# Antibody loops against a UPF0033 domain-containing protein

The target is a UPF0033 domain-containing protein from Pseudomonadota: MVTSKEQMLDATGLMCPMPLLKAKQALRQLQAGQILHVMASDAGSSRDIPVFVHRSGHTLQRSEEIDGIFHFWIAKGLE

The starting antibody Fv, with heavy (HC) and light (LC) chains each numbered sequentially: VH: EVQLVQSGAEVKKPGESLKISCKGSGYIFTALRIGWVRQMPGKGLEWMGYILPLNSKTRYSEKFKVQVTISADKSISTAYLQWSSLKASDTAMYYCARMRPSRRGGYYLDVWGQGTLVTVSS VL: DIVMTQTPLSLSVTPGQPASISCRSSQSLLNSNGYNSLHWYLQKPGQSPQLLIYEVSNRASGVPDRFSGSGSGTDFTLKISRVEAEDVGVYYCMQSSRKLATFGQGTKVEIK

Predicted structure:
Amino acid sequence: MVTSKEQMLDATGLMCPMPLLKAKQALRQLQAGQILHVMASDAGSSRDIPVFVHRSGHTLQRSEEIDGIFHFWIAKGLE
Amino acid sequence: EVQLVQSGAEVKKPGESLKISCKGSGYIFTALRIGWVRQMPGKGLEWMGYILPLNSKTRYSEKFKVQVTISADKSISTAYLQWSSLKASDTAMYYCARMRPSRRGGYYLDVWGQGTLVTVSS
Amino acid sequence: DIVMTQTPLSLSVTPGQPASISCRSSQSLLNSNGYNSLHWYLQKPGQSPQLLIYEVSNRASGVPDRFSGSGSGTDFTLKISRVEAEDVGVYYCMQSSRKLATFGQGTKVEIK
């Protein structure tokens, strides 16, 4: 049940703006309350993805950087 | 539920072409890489390479770089492994697997297809 | 390429007894943050491989707690505390980087 609520997007190895664009596309495929876990290696993503989420109806639940990999957990917003 | 369903067994002659498939369901197909693994009769597992369906970017292990082509059609959630000219030494079981990135980099294969047996004999 | 070497290559175990499989890499798998990209798979007779342990010591969903993994750097171990009939098959370790993965040669586990 919990694992079915989370979907993963491996955007590592992609250059800006592709990680953001693909995160947007993936979120459109999710239902409200589902979580998209995005992984990106491009440093531009550390700014672009949080900025997008802040301006959207989605929620950035958590973010972290481990060994040059940026992680974002984004809860799909309502409607 | 996440599934990878592969095309059926193939019996071929040397020199023939072949394209086998791996269809993913239950997840966002373009979001994760699909890897291919060879298992020759009575032998262990060999990593062949992968594709990211999102942009069709591939990477091959050096052994397989000129022997096979990995491709994908994201509109039907399907990855492919193909040969232009089969050899008897291509006889093997071929698996596709979904590559789940670990939190700290690297990958592990969390979902496997059922395998496609390819037999090449004269 | 990083070569993964498993020992033993074959193991015959009395039901209920422990089993231990070693996996050694030709290069350290340890990064600067203590991460080792080392995973274990089980291929039961007539089946495709399945994920057993990921990232050294994490059991995949549905894997019984009699399976445990440990190790760091170049030396890794898979242990089965009490082997059951359903545990027969070939066990493979695998290292993976962002670019390259390689498997060990496999360890066949049989019931005596």

Every binding outcome here comes from scoring the interface of a predicted structure, so neither structures nor outcomes are measured.

## Around target M8, K22 and D67

Problem 1. How does HC L32H + LC N31K compare with the starting design?

Solution. Predicted affinity is far lower. HC L32 rests against target M8, and LC N31 hydrogen-bonds to target D67. The variant cannot be placed reliably on the target, and either replacement could be responsible.

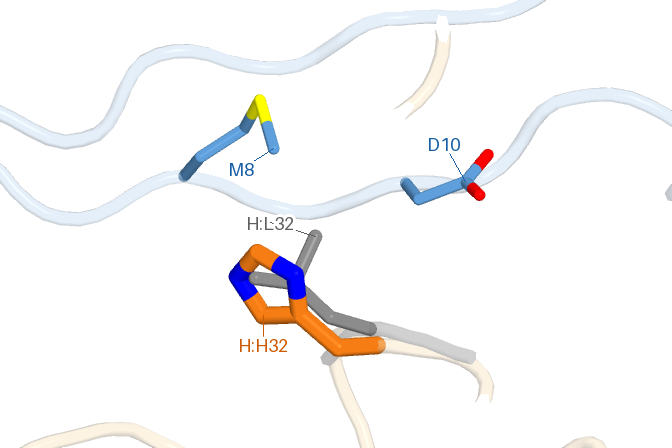
HC L32H near target M8 and D10, with the old side chain gray, the new one orange and target residues blue. The close-ups each come from a single predicted structure, whose polar contacts are dashed; only those that persist from model to model count as bonds in the text.

Problem 2. What does HC L54Q do to the current lead, still the starting design?

Solution. It ranks about the same and is not kept. Glutamine lies against target K22 just as leucine does, suggesting that this contact does not require a hydrophobic side chain.

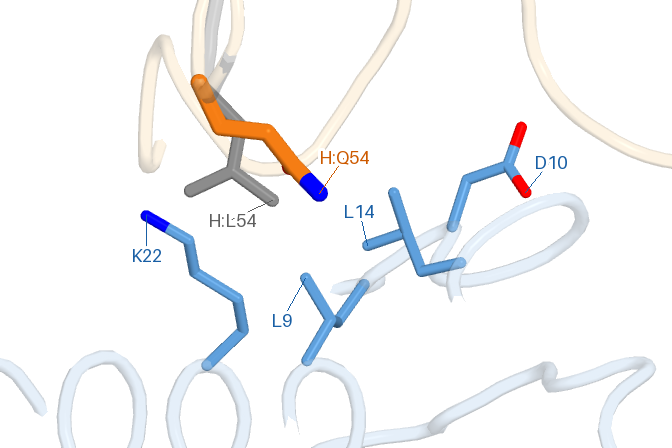
HC L54Q with target L9, D10, L14 and K22.

Problem 3. How does HC L32F + HC R104P fare?

Solution. It ranks far worse. In the current lead, HC L32 contacts target M8 and HC R104 contacts target I66; the variant's placement is uncertain. A bulky ring or a proline-constrained loop could each disturb the fit.

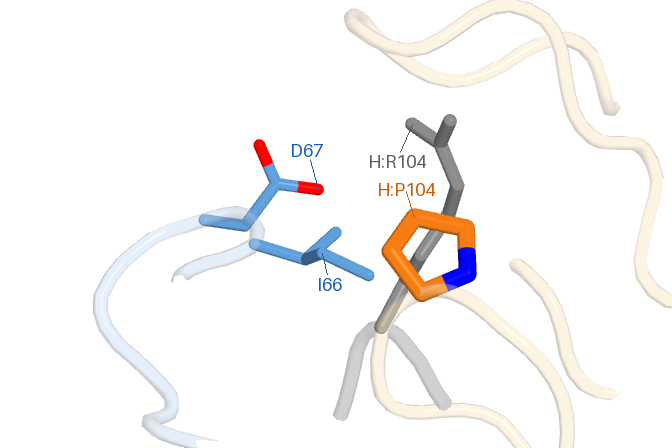
HC R104P beside target I66 and D67.

Problem 4. What follows from HC R100E?

Solution. Predicted affinity decreases sharply. Arginine packs against target M8, whereas glutamate yields no dependable complex. A shorter, negative side chain may be poorly suited to sitting beside a nonpolar methionine.

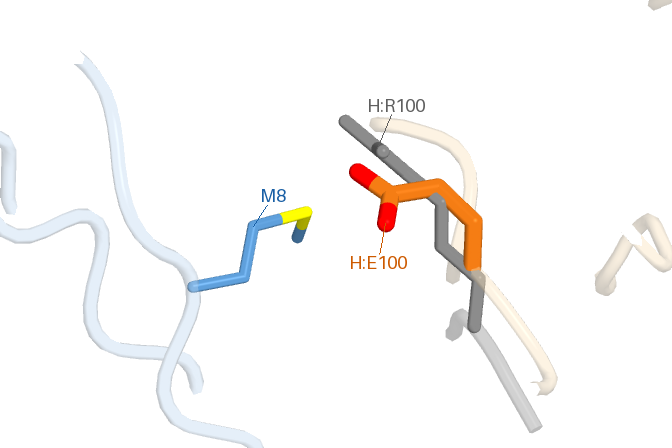
HC R100E beside target M8.

Problem 5. Does LC Y35V alter the ranking?

Solution. The ranking holds roughly steady, and the current lead stays. Tyrosine has no consistent target contact, while valine grazes target D67. LC N31 and LC N33 lose their hydrogen bonds to that aspartate, suggesting those bonds contribute little.

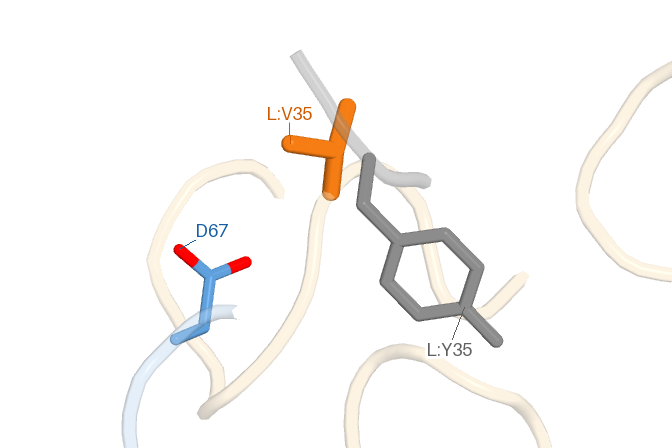
LC Y35V near target D67.

Problem 6. Where does HC P101V + LC R98K rank?

Solution. It is inferior by the score. HC P101 nestles against target M8, D10 and M39, while LC R98 only brushes target I69. Losing proline seems the likelier cause, but the paired variant gives no trustworthy geometry to check.

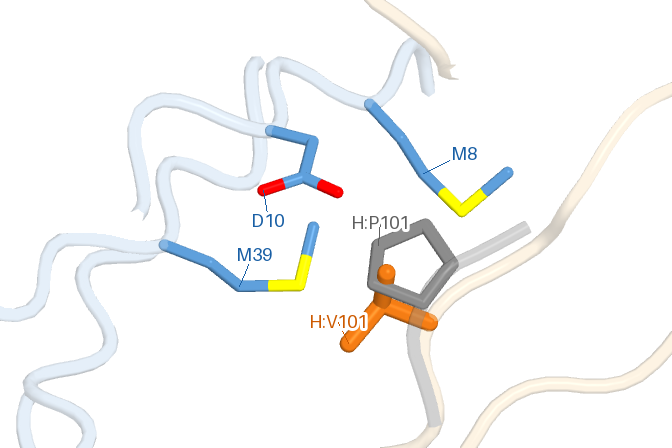
HC P101V with target M8, D10 and M39.

Problem 7. What happens with HC L32Y alone?

Solution. It is predicted to diminish binding greatly. Leucine touches target M8; with tyrosine, no clear binding arrangement emerges. Together with rounds 1 and 3, this suggests that rigid aromatic rings fit poorly here.

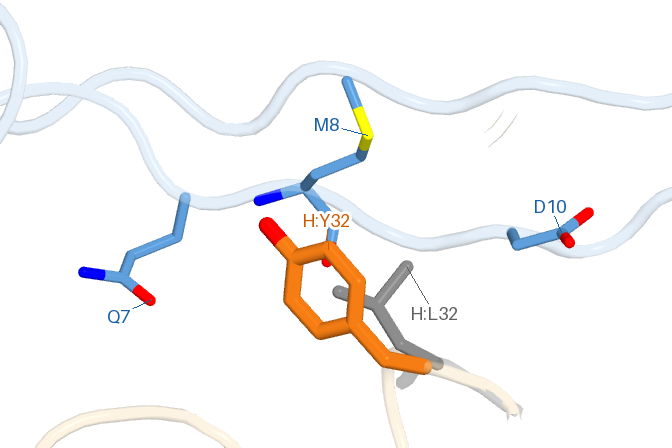
HC L32Y, overlaid on the earlier design's pose, with target Q7, M8 and D10.

## CDR-L3, CDR-H2 and CDR-H3

Problem 8. What is the effect of LC S96M?

Solution. Predicted affinity increases, and this variant becomes the current lead. Neither residue contacts the target consistently. Elsewhere, HC R103 gains packing against target I66, and HC Y107 against target D10, so the benefit may come indirectly through CDR-H3.

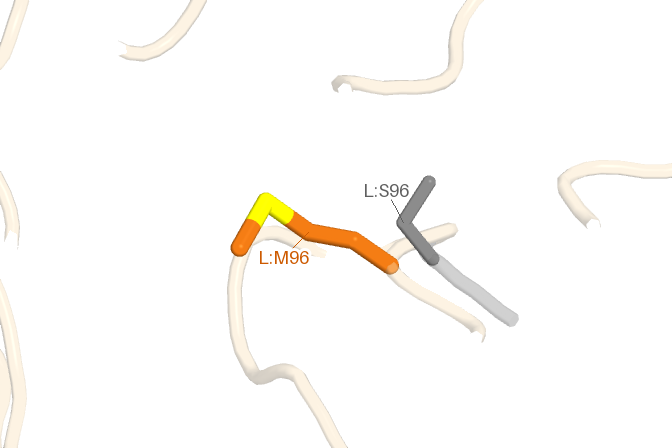
LC S96M, with no target residue close enough to draw.

Problem 9. How does the current lead respond to HC L52D?

Solution. Predicted affinity is higher, and the replacement is carried forward. Leucine has no regular target partner, but aspartate forms a salt bridge with target K22, plausibly explaining the gain. HC I28 also picks up target L30, while HC L32 loses target M8 and HC R103 loses target I66.

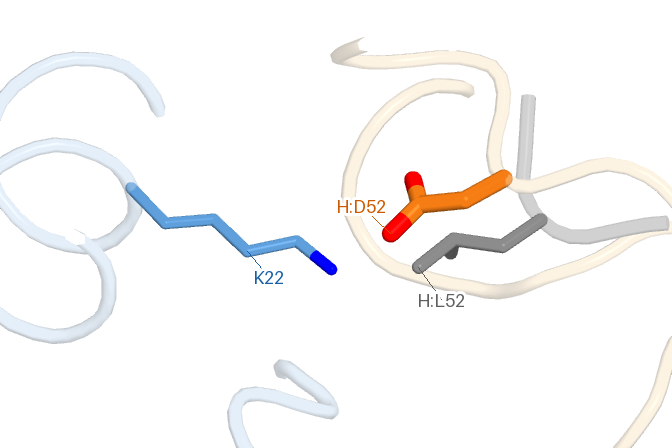
HC L52D beside target K22.

Problem 10. What does HC R100L do?

Solution. Predicted affinity is essentially unchanged, so arginine stays. Leucine preserves the packing against target M8, implying that nonpolar contact matters more here than positive charge.

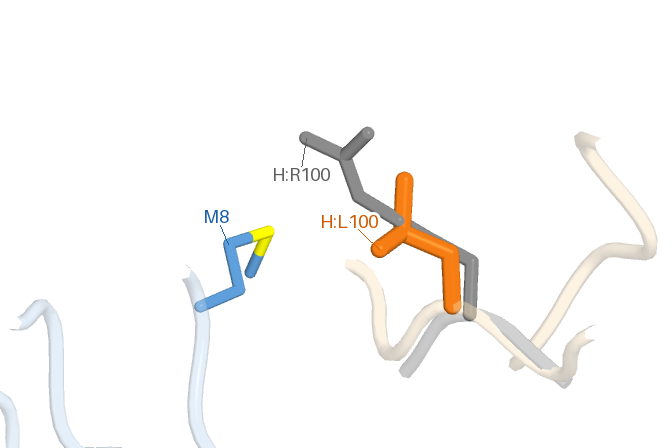
HC R100L next to target M8.

Problem 11. How does HC L54D + HC G106I compare?

Solution. The pair ranks better and joins the current lead. HC position 54 trades packing against target K22 for a salt bridge, while HC D52 loses its own. HC position 106 has no persistent target contact before or after. HC L32 regains target M8, and HC R103 engages target E64 and I66. Neither replacement can be credited alone.

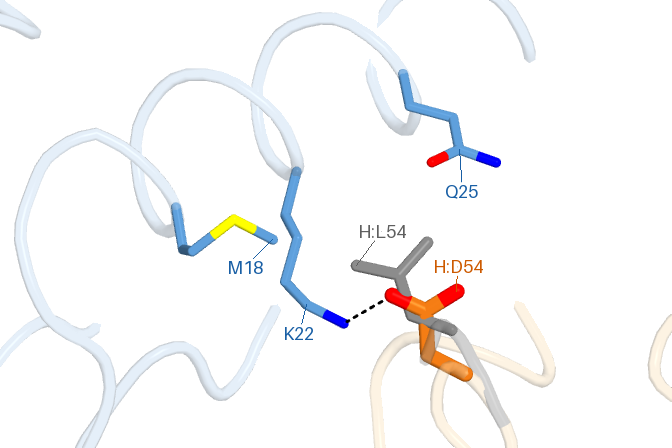
HC L54D with target M18, K22 and Q25.

## Along the target's strands and neighboring loops

Problem 12. What comes of HC R103P?

Solution. It ranks about level and is not adopted. Proline keeps the backbone hydrogen bond to target H71 but gives up arginine's salt bridge with target E64 and packing against target I66 and H71. Relief from the like charge of target R62 may offset those losses.

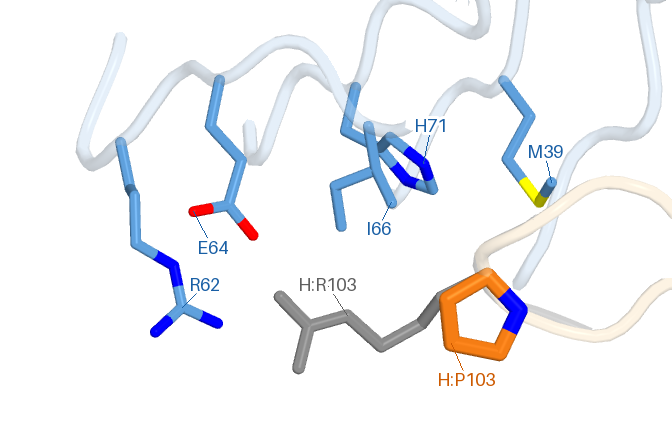
HC R103P with target R62, E64, I66 and H71.

Problem 13. How does HC A31V affect predicted affinity?

Solution. Predicted affinity decreases. Valine retains alanine's packing against target L9 and its backbone hydrogen bond with target D10, and also reaches target M8. These contacts do not explain the decline.

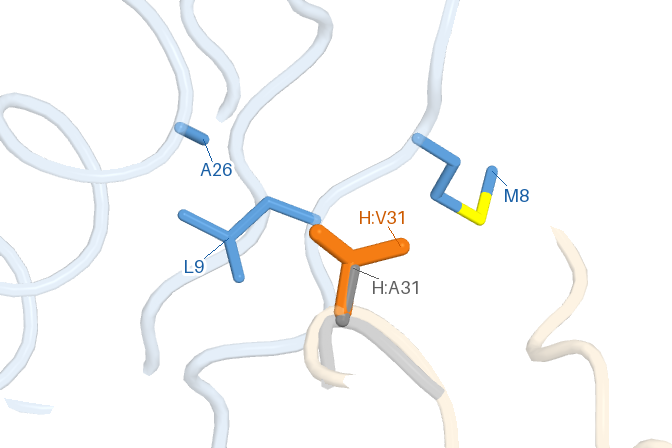
HC A31V with target M8, L9 and A26.

Problem 14. Where does HC R100I stand?

Solution. It is far inferior by the score. Isoleucine still touches target M8, but HC P101 loses that contact. HC R103 loses its salt bridge to target E64 and, along with HC R104, engages target D67. Since leucine is tolerated, branching next to the backbone may be what rearranges the loop.

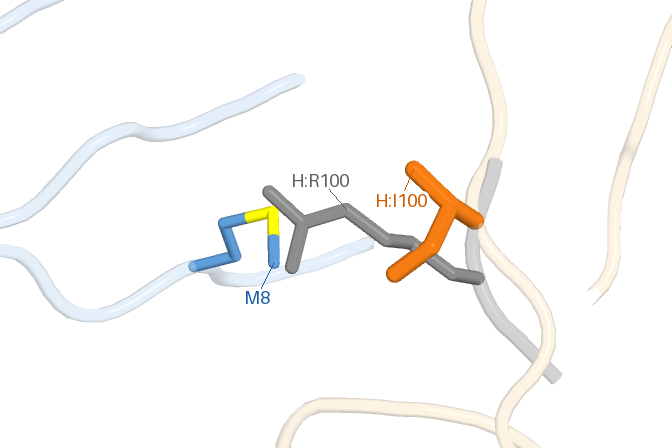
HC R100I near target M8.

Problem 15. What results from LC R98S?

Solution. Predicted affinity stays similar, and the current lead is retained. Neither arginine nor serine holds a target contact in this design, consistent with a peripheral position.

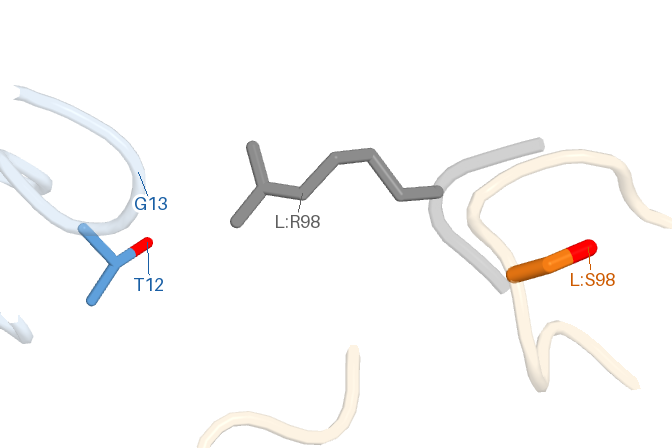
LC R98S with target T12 and G13.

Problem 16. How does HC P101F perform?

Solution. It ranks worse. Phenylalanine keeps proline's contacts with target M8, D10 and M39 and adds target L9 and H37. However, HC R103 stops packing against target I66 and H71, and HC I28 loses a backbone hydrogen bond to target Q7. The ring may displace other parts of the interface.

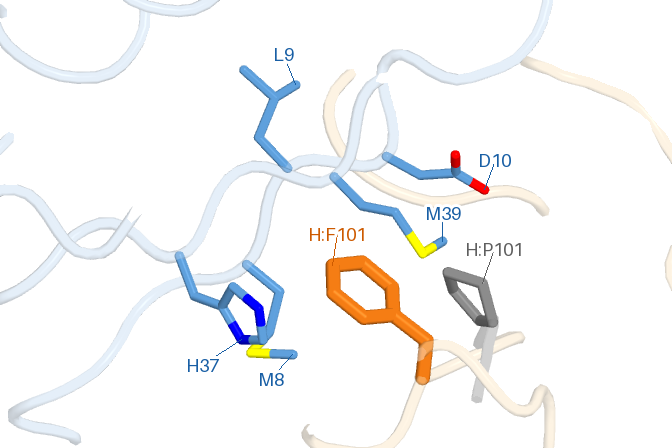
HC P101F with target M8, L9, D10, H37 and M39.

Problem 17. What about HC P101A?

Solution. Predicted affinity is lower. Alanine still reaches target M39 but loses target M8 and D10. With larger and smaller residues both disfavored, proline probably offers a suitable combination of size and rigidity.

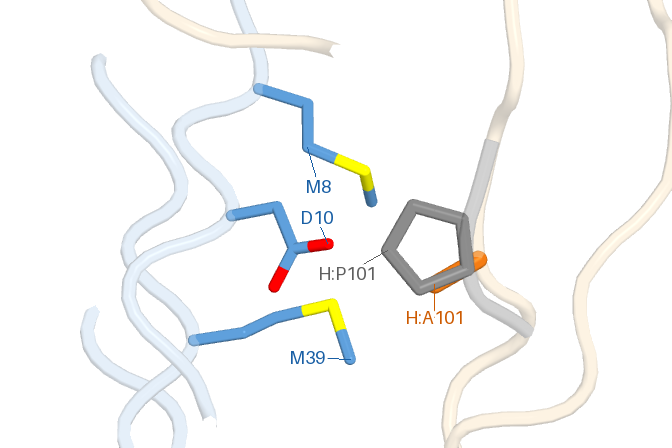
HC P101A with target M8, D10 and M39.

Problem 18. What does HC Y27P change?

Solution. It is predicted to diminish binding substantially. Tyrosine skims target M1, V2 and Q7, whereas proline lightly touches target Q29. Neighboring HC I28 loses its backbone hydrogen bond to target Q7, suggesting that proline distorts CDR-H1.

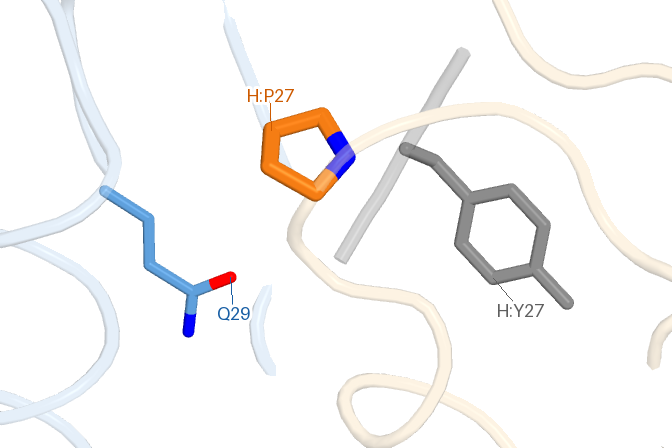
HC Y27P near target Q29, with the old binder overlaid on the new pose.

## The whole interface

The best design comes from round 11, carries LC S96M + HC L52D + HC L54D + HC G106I, and ranks far better than the start, with a confidently predicted interface: VH: EVQLVQSGAEVKKPGESLKISCKGSGYIFTALRIGWVRQMPGKGLEWMGYIDPDNSKTRYSEKFKVQVTISADKSISTAYLQWSSLKASDTAMYYCARMRPSRRGIYYLDVWGQGTLVTVSS VL: DIVMTQTPLSLSVTPGQPASISCRSSQSLLNSNGYNSLHWYLQKPGQSPQLLIYEVSNRASGVPDRFSGSGSGTDFTLKISRVEAEDVGVYYCMQMSRKLATFGQGTKVEIK

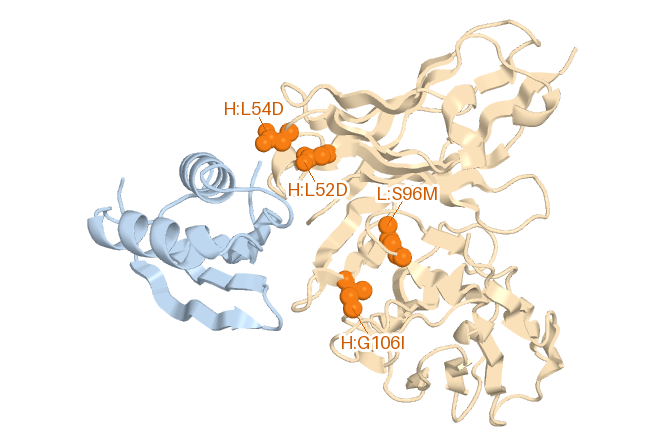
The final complex, with the target pale blue, the binder pale orange and side chains that differ from the start as orange spheres.

The predictions favor close, nonaromatic packing around target M8, L9 and M39: alanine at HC 31, leucine at HC 32, proline at HC 101, and arginine or leucine at HC 100. Target D10 takes polar partners, a salt bridge from HC R33 and a hydrogen bond from HC Y107, though neither is varied. Backbone hydrogen bonds tie CDR-H1 to target M1, Q7 and D10.

They also favor an aspartate in CDR-H2 facing target K22 and, apparently indirectly, methionine at LC 96. HC 103, LC 35 and LC 98 each tolerate a quite different side chain.

Predicted affinity suffers with aromatic rings at HC 32, glutamate or isoleucine at HC 100, valine at HC 31, proline at HC 27, or the loss of proline at HC 101. Extra contacts alone do not ensure a better rank.